# Reading an antibody interface on a DUF1667 protein

The target was a DUF1667 domain-containing protein from Atribacterota, possibly a single domain of a longer chain. The site combined a stretch of helix, nearby strands and several loops, with a mix of hydrophobic, acidic and basic side chains.

Target sequence: MLKLSEAQSKESKQLICTSCPMGCSLRVEKDGEKIVVTGAKCKRGSQYAQDEMLNPKRTVTTTVVVMNGEIRRLPVRTKNPFPLRRISELIQFLSTIEAEAPVHVGQVIATNSLGEGVDIIATRTVLKRSK

Starting antibody Fv: VH: QVQLQQSGPRLVRPSQTLSLTCAISGDPNPEDDRFYSWIRQSPSRGLEWLGRTSNSPDLPNKYAVSVESRITVNPDTSRNQFTLQLNSVTPEDTALYYCARDLTDKIRRSVFGYWGQGTLVTVSS VL: QSALTQPASVSGSPGQSITISCTGTSSDIGGYKYVHWYQQHPDKAPKVLLYETSKRPSGVSSRFSGSKSGNTASLTISGLQAEDQADYHCQSYHLSRGTVFGGGTKLTVL

Predicted structure:
Amino acid sequence: MLKLSEAQSKESKQLICTSCPMGCSLRVEKDGEKIVVTGAKCKRGSQYAQDEMLNPKRTVTTTVVVMNGEIRRLPVRTKNPFPLRRISELIQFLSTIEAEAPVHVGQVIATNSLGEGVDIIATRTVLKRSK
Amino acid sequence: QVQLQQSGPRLVRPSQTLSLTCAISGDPNPEDDRFYSWIRQSPSRGLEWLGRTSNSPDLPNKYAVSVESRITVNPDTSRNQFTLQLNSVTPEDTALYYCARDLTDKIRRSVFGYWGQGTLVTVSS
Amino acid sequence: QSALTQPASVSGSPGQSITISCTGTSSDIGGYKYVHWYQQHPDKAPKVLLYETSKRPSGVSSRFSGSKSGNTASLTISGLQAEDQADYHCQSYHLSRGTVFGGGTKLTVL
């Protein structure tokens, strides 16, 4: 258990567990580095609450360059939620990606982005330009 | 077959600008988006990527951090060539300079499939 | 100093197998990142030998193979031949530094 920091490190959150069909209502408290979960009826619920508090994740949308396409920018998103703490790194990484047209909606553009196990997929079809 | 032909001076004095040109021929799809890079080689540092440009004006240039304050790489699509300008050179810029083209088809970028013949540039007073 | 570490030299006899290592960090070689390999004979430009860690371009012998584990990529040459005597360079992409190369390895065939 890590030592508590100054008084402003405490936070609390209510969650509905999405890890199984039970949908347990959870209460998660973070006091410095300490995480306490109440309301979990299974190990999945406790792990879910810890993950949400320690490593909040969100779906990220942006664009990447597309080569030889009808348009230059390909809309993309993370297939699964990606850690908020690393979003700036993800945007920098995606700024270096050049997809090759044609690209179809749902197509994987990058796998396992930054080692987080999250693929990047196209949200629009961009056909190869006829020129 | 794609060929890259280099030209430019072999001797440059310190503090001056090194300028090299790379001419591209033989591309069967010259209207496709392409990336072109300058890469140099020295015994002490091996191969070193310097920067990249494109024949498509809406694709941004990128430069290695080590030279970004001194380098410009410009396309000249009307002559099917691109240039390197490296300002304020020192003897540490002495190297064999190559131009190269990325393989962009079905291979992920930054694979240099076509190389020029190389130009040994000496920076000396 | 080069961004990726390769041995300065390796040697082998005809018919042997040799392996050239390329070591970096999680920012350039580790995990999901691709490594490319180039062969360079004296007074010639480099030529793509392997791309995307283990893929061979058309015309490259199956004696050349590549793999990666952790932060180290490996080029293996089986059935070593005299014409394999050359310099070998690894390459990857570093998020903040862009394209990076290893220092190169001189292979001598004895």

Numbering runs sequentially along each chain and does not follow an antibody scheme. Every structure and binding outcome here was computed, not measured. Each mutant was made from, and compared with, the best design up to that point, called the parent.

In the starting model, heavy-chain CDR1 and CDR2 gathered around target M67, N68, R72, E98 and R129. The light chain rested on the target helix at F93 and T96 and on the target loop at N112, L114 and G115.

## The CDR1 loops and heavy-chain CDR2

The first change was light-chain G31A, at a CDR1 glycine with no consistent target contact. Swapping in alanine gave a far weaker predicted binder, and the mutant could not be placed reliably on the target. A methyl group may have restricted the loop in this background, but no contact explained the result.

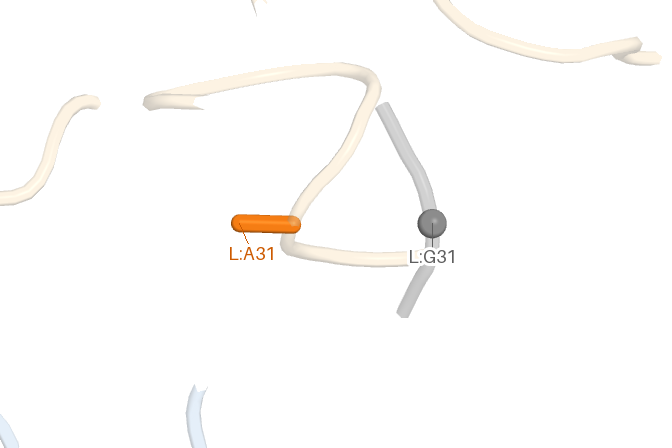
Light-chain G31A is overlaid on the parent's pose, old side chain gray and new one orange, with no target residue (blue in the close-ups) near enough to draw. Throughout, dashed lines are the polar contacts of just the one model drawn; a bond that most other predictions lack is treated as absent in the text.

Next came heavy-chain D32R + heavy-chain D33E + light-chain Y32V. Heavy-chain D32 had touched target N68. Heavy-chain D33 had nestled against target M67 and N68, hydrogen-bonded with N68, and formed salt bridges to R72 and R129. Light-chain Y32 had covered target N112, L114 and G115.

The combination rendered the binder far less potent in the prediction, with no trustworthy pose. Reversing a charge near a basic patch, lengthening a well-connected acid and removing a ring were all plausible causes, and they could not be separated.

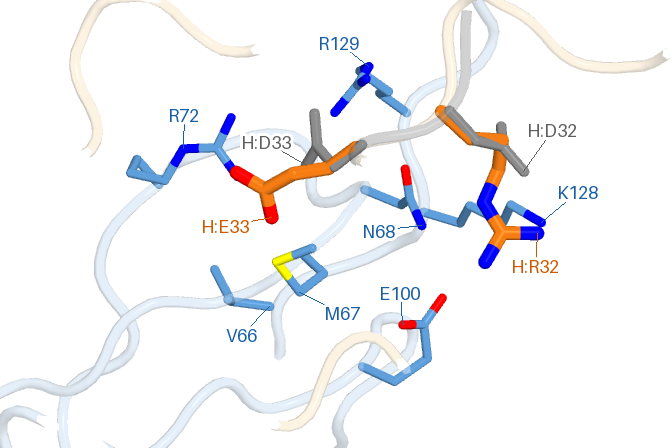
Heavy-chain D32R and D33E are overlaid on the parent's pose near target M67, N68, R72, K128 and R129.

Light-chain K33D reversed the charge of a CDR1 lysine that had no regular partner on the target. Predicted binding strength seemed higher than the parent's, so this mutant became the new parent.

The aspartate made no lasting contact either, but the pose shifted. Heavy-chain S56 gained a hydrogen bond to target R72, while heavy-chain P60 and K106 met target V65 and E98, respectively. Heavy-chain D32 eased away from target N68, and heavy-chain F35 and R52 lost their contacts with target E98. The benefit was presumably indirect, through loop shape or overall charge.

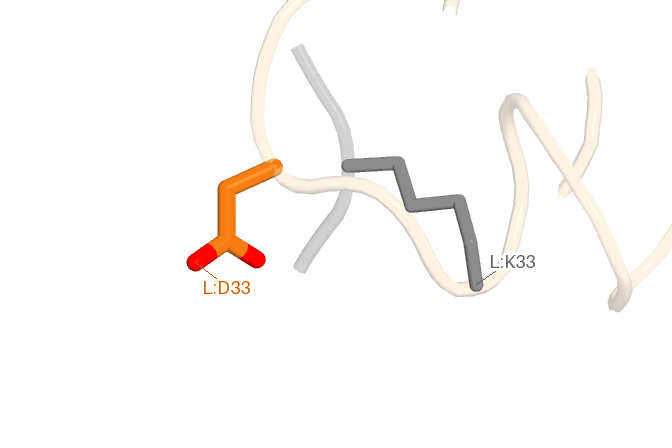
Light-chain K33D is shown with the two binders superimposed and no target residue close enough to draw.

Heavy-chain D33Y replaced the aspartate that lay against target M67 and N68 and bridged to R72 and R129. If this change was made, the model predicted, the antibody would bind far worse. No dependable pose emerged. Tyrosine can hydrogen-bond, but it is bulky and neutral, so it was probably a poor substitute for a carboxylate between arginines.

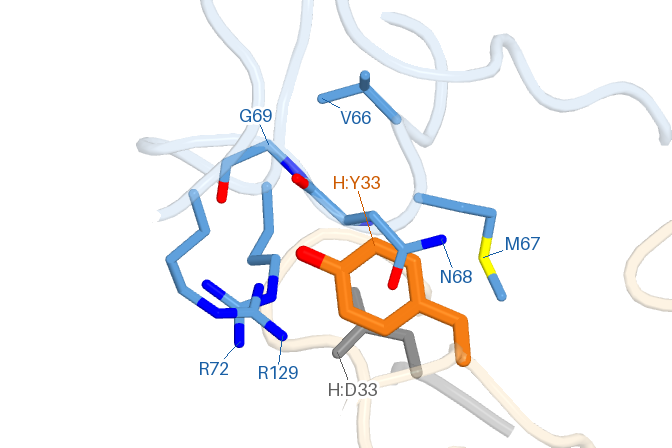
Heavy-chain D33Y is overlaid on the parent's pose beside target M67, N68, R72 and R129.

Heavy-chain P60Q altered the CDR2 proline resting on target V65. With it applied, predicted binding was sharply reduced, and the model could not settle on a complex. Proline restrains the backbone and offers a compact nonpolar surface, and a flexible, polar glutamine may have given up both advantages.

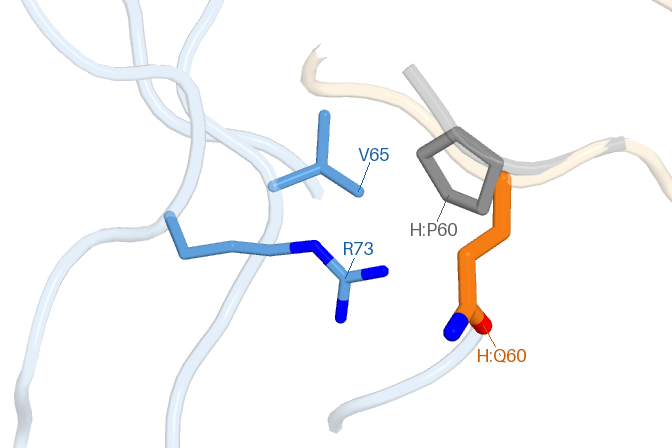
Heavy-chain P60Q is overlaid on the parent's pose with target V65 and R73.

Heavy-chain D33F returned to the aspartate held among target M67, N68, R72 and R129. With phenylalanine swapped in, the antibody ended up a far weaker binder by computation, again without a reliable pose. As with tyrosine, the likely lesson was that a ring near target M67 could not make up for lost salt bridges and side-chain hydrogen bonding.

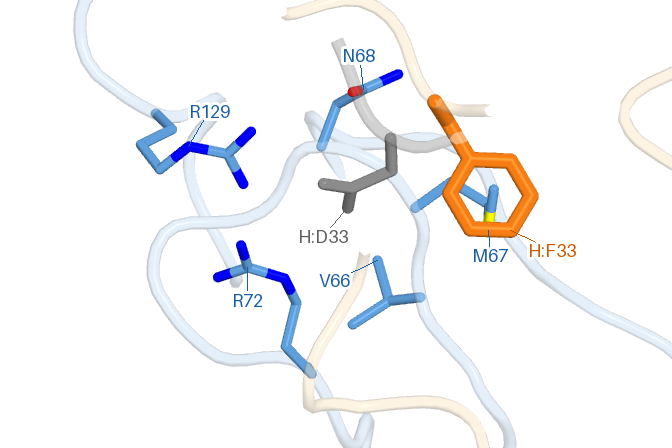
Heavy-chain D33F is overlaid on the parent's pose among target M67, N68, R72 and R129.

## Around the target helix

The next mutant was heavy-chain E31Q + heavy-chain R108S + light-chain G31A. Heavy-chain E31 had hydrogen-bonded through its backbone to target R129. Heavy-chain R108, in CDR3, had leaned on and hydrogen-bonded to target T96, while light-chain G31 still had no consistent contact. Together the changes rendered the binder more potent in the model, and all three were carried forward.

Heavy-chain Q31 kept the backbone bond to target R129. Heavy-chain S108 sat against target T96 and hydrogen-bonded to its backbone, including a backbone-to-backbone link, and light-chain A31 just grazed target F93. As the pose shifted, light-chain Y32 gained packing on target F93 and a hydrogen bond to T96, and heavy-chain D58 formed a salt bridge with target R72. Heavy-chain S56 and P60 lost their respective contacts with target R72 and V65.

The smaller serine may have let CDR3 approach the helix more closely, though this mutant alone could not assign credit. Light-chain G31A had been very costly by itself in the starting design, so its effect apparently depended on the surrounding sequence.

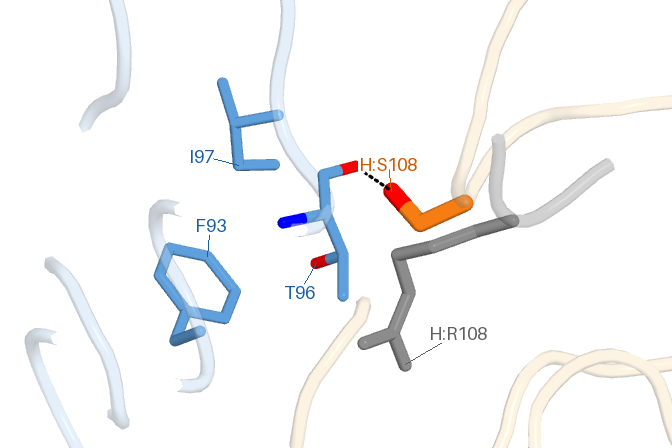
Heavy-chain R108S is shown with target F93, T96 and I97.

Heavy-chain S108R then undid just one of those changes, removing the serine bonded to the backbone of target T96. Modelled binding strength seemed lower than the parent's.

The arginine still touched target T96, but without the hydrogen bonds. The pose moved, restoring the earlier heavy-chain S56 and P60 contacts. Light-chain Y32 lost its packing on target F93 and its bond to T96, and light-chain L95 slid from target F93 to T96. This reversion showed that serine was favored in this background, probably because a short side chain permitted close backbone contact and helped seat the light chain.

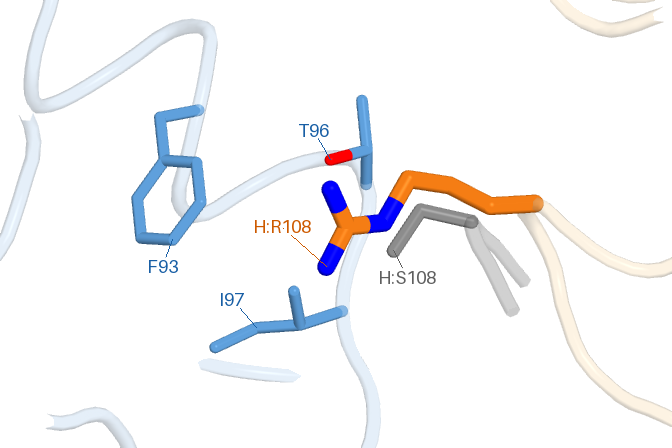
Heavy-chain S108R is shown with target F93, T96 and I97.

Light-chain L95W enlarged a CDR3 leucine that lay across target Q92 and F93. If tryptophan went in, the antibody was expected to bind far worse. The new ring touched target Q92 but no longer F93. Heavy-chain R109 gained packing against target E98, but heavy-chain L59 left target M67 and light-chain Y32 lost its hydrogen bond to target T96. The indole was probably too large for this spot on the helix, disturbing contacts on both chains.

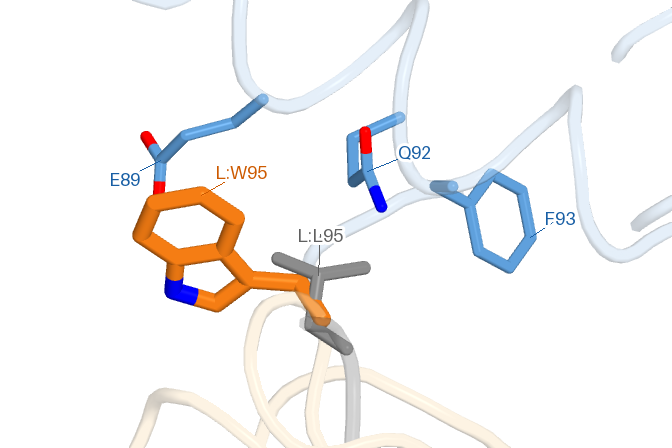
Light-chain L95W is shown with target E89, Q92 and F93.

## The target's basic loops

Heavy-chain D32L changed an aspartate that only brushed target N68 and R129. With leucine there, computed binding was greatly reduced, and no convincing pose remained. Such light contacts did not explain so large a loss. The acid may have supplied longer-range attraction to the basic patch, or helped shape the loop that presents heavy-chain D33.

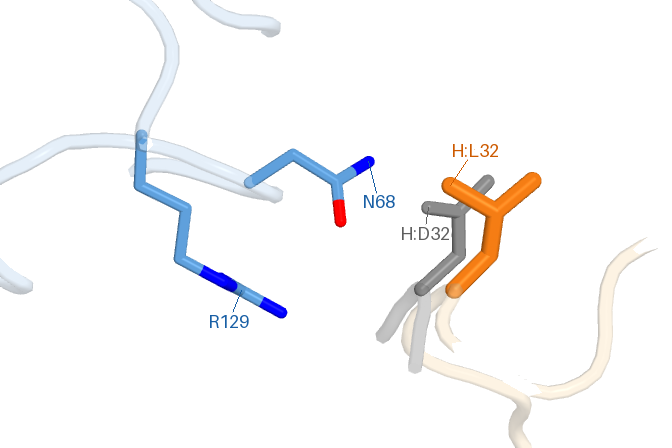
Heavy-chain D32L is overlaid on the parent's pose near target N68 and R129.

Heavy-chain D33I + heavy-chain D58N + light-chain Y32V followed. Heavy-chain D33 had its network with target M67, N68, R72 and R129, and heavy-chain D58 lay against target R72 in a salt bridge. Light-chain Y32 rested on target F93 and T96, hydrogen-bonding to the latter. Swapping in all three left a far weaker predicted binder that could not be docked with confidence. Removing both acidic partners of target R72 was a likely cause, though losing the tyrosine could also have mattered.

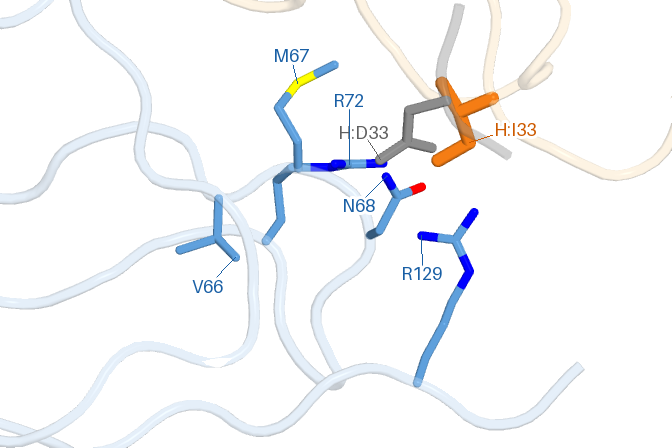
Heavy-chain D33I is overlaid on the parent's pose with target M67, N68, R72 and R129.

## The acidic strand and its surroundings

Heavy-chain R109K kept the positive charge of a CDR3 residue that had formed a salt bridge with target E98. The change rendered the binder more potent by prediction, and the mutant became the parent.

The lysine lay along target E98 and paired its charge with target E100. Elsewhere, heavy-chain D32 gained a salt bridge to target K128. Since net charge was unchanged, geometry was the likely explanation: the slimmer side chain could rest on one glutamate while reaching the other.

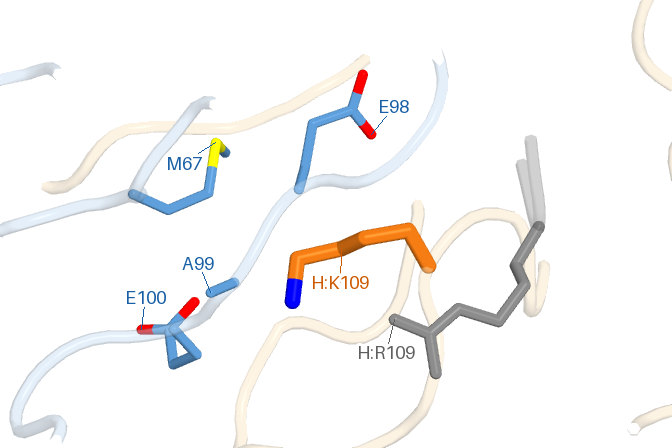
Heavy-chain R109K is shown with target M67, E98, A99 and E100.

Heavy-chain F35Y added a hydroxyl to the CDR1 ring that sat on target M67 and E98. Computed binding strength seemed lower than for the parent. Tyrosine kept both contacts and added a hydrogen bond to target E98. However, that glutamate lost its salt bridge with heavy-chain framework residue K62 and its packing with heavy-chain K109, and heavy-chain D32 lost its bridge to target K128. The hydroxyl seemingly competed for a glutamate that already had better partners.

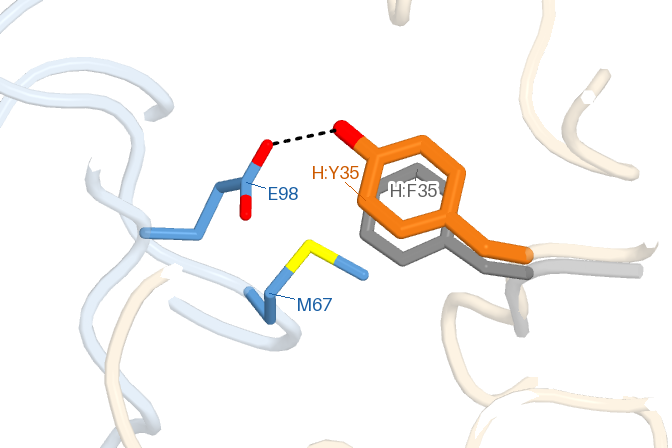
Heavy-chain F35Y is shown with target M67 and E98.

Heavy-chain D33E + light-chain Y32G + light-chain L95S altered both flanks of the site. Heavy-chain D33 had engaged target M67, N68, R72 and R129, and light-chain Y32 had held target F93 and T96. Light-chain L95 had touched target Q92, F93 and L114, with a backbone hydrogen bond to Q92.

If these changes were made, the prediction ran, the antibody would bind far worse, and no reliable complex was obtained. Stripping two large side chains from the helix probably cost packing. Heavy-chain D33E was never tested alone, so its share remained unknown.

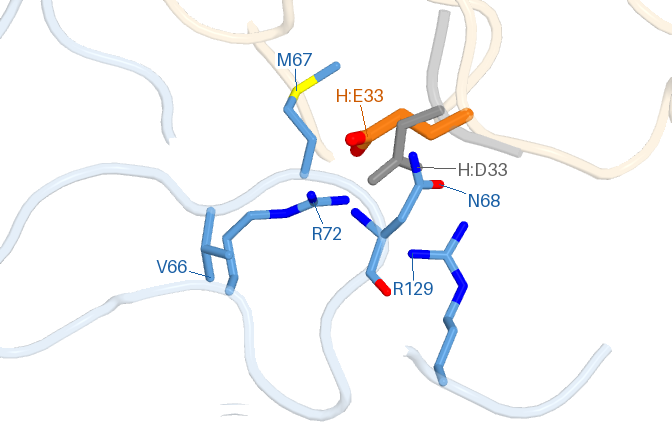
Heavy-chain D33E is overlaid on the parent's pose beside target M67, N68, R72 and R129.

## The whole interface

The best design carried heavy-chain E31Q + R108S + R109K and light-chain G31A + K33D. It was predicted to bind far better than the start, with a confidently modelled interface.

Its sequence: VH: QVQLQQSGPRLVRPSQTLSLTCAISGDPNPQDDRFYSWIRQSPSRGLEWLGRTSNSPDLPNKYAVSVESRITVNPDTSRNQFTLQLNSVTPEDTALYYCARDLTDKISKSVFGYWGQGTLVTVSS VL: QSALTQPASVSGSPGQSITISCTGTSSDIGAYDYVHWYQQHPDKAPKVLLYETSKRPSGVSSRFSGSKSGNTASLTISGLQAEDQADYHCQSYHLSRGTVFGGGTKLTVL

In this model, light-chain G30 and A31 made backbone-to-backbone hydrogen bonds with target G115 and L114, respectively. Light-chain D33 now touched target T111 and N112, hydrogen-bonding to T111. Heavy-chain Q31 and D32 also reached target K131.

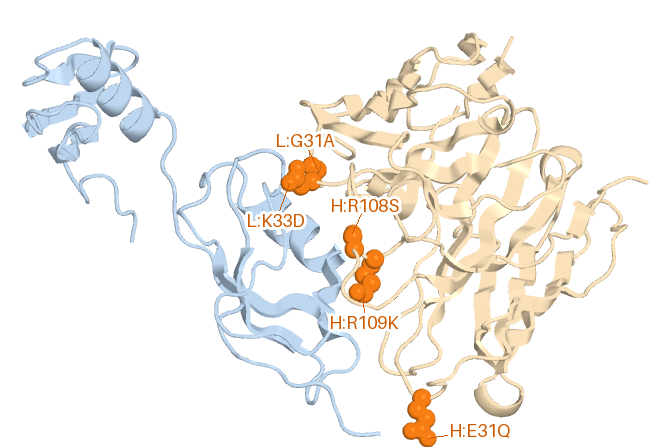
The whole final complex shows the target in pale blue and the binder in pale orange, with side chains that differ from the start as orange spheres.

The predictions favored acids facing the target's basic loops. The clearest cases were heavy-chain D33, between target R72 and R129, and heavy-chain D32, near target K128 and K131, with heavy-chain D58 also pairing with R72. Target E98 and E100 were best served by basic partners, namely heavy-chain R52, K62 and lysine at 109, alongside phenylalanine at heavy-chain 35.

Along the helix, the models favored a small serine at heavy-chain 108 and leucine at light-chain 95. Light-chain Y32 also packed there, although it was only ever changed in combinations. Aspartate was preferred to lysine at light-chain 33, and proline to glutamine at heavy-chain 60.

The predictions argued against replacing the heavy-chain CDR1 aspartates with hydrophobic or aromatic residues, adding bulk against the helix, and gaining a hydrogen bond to target E98 at the expense of its existing partners.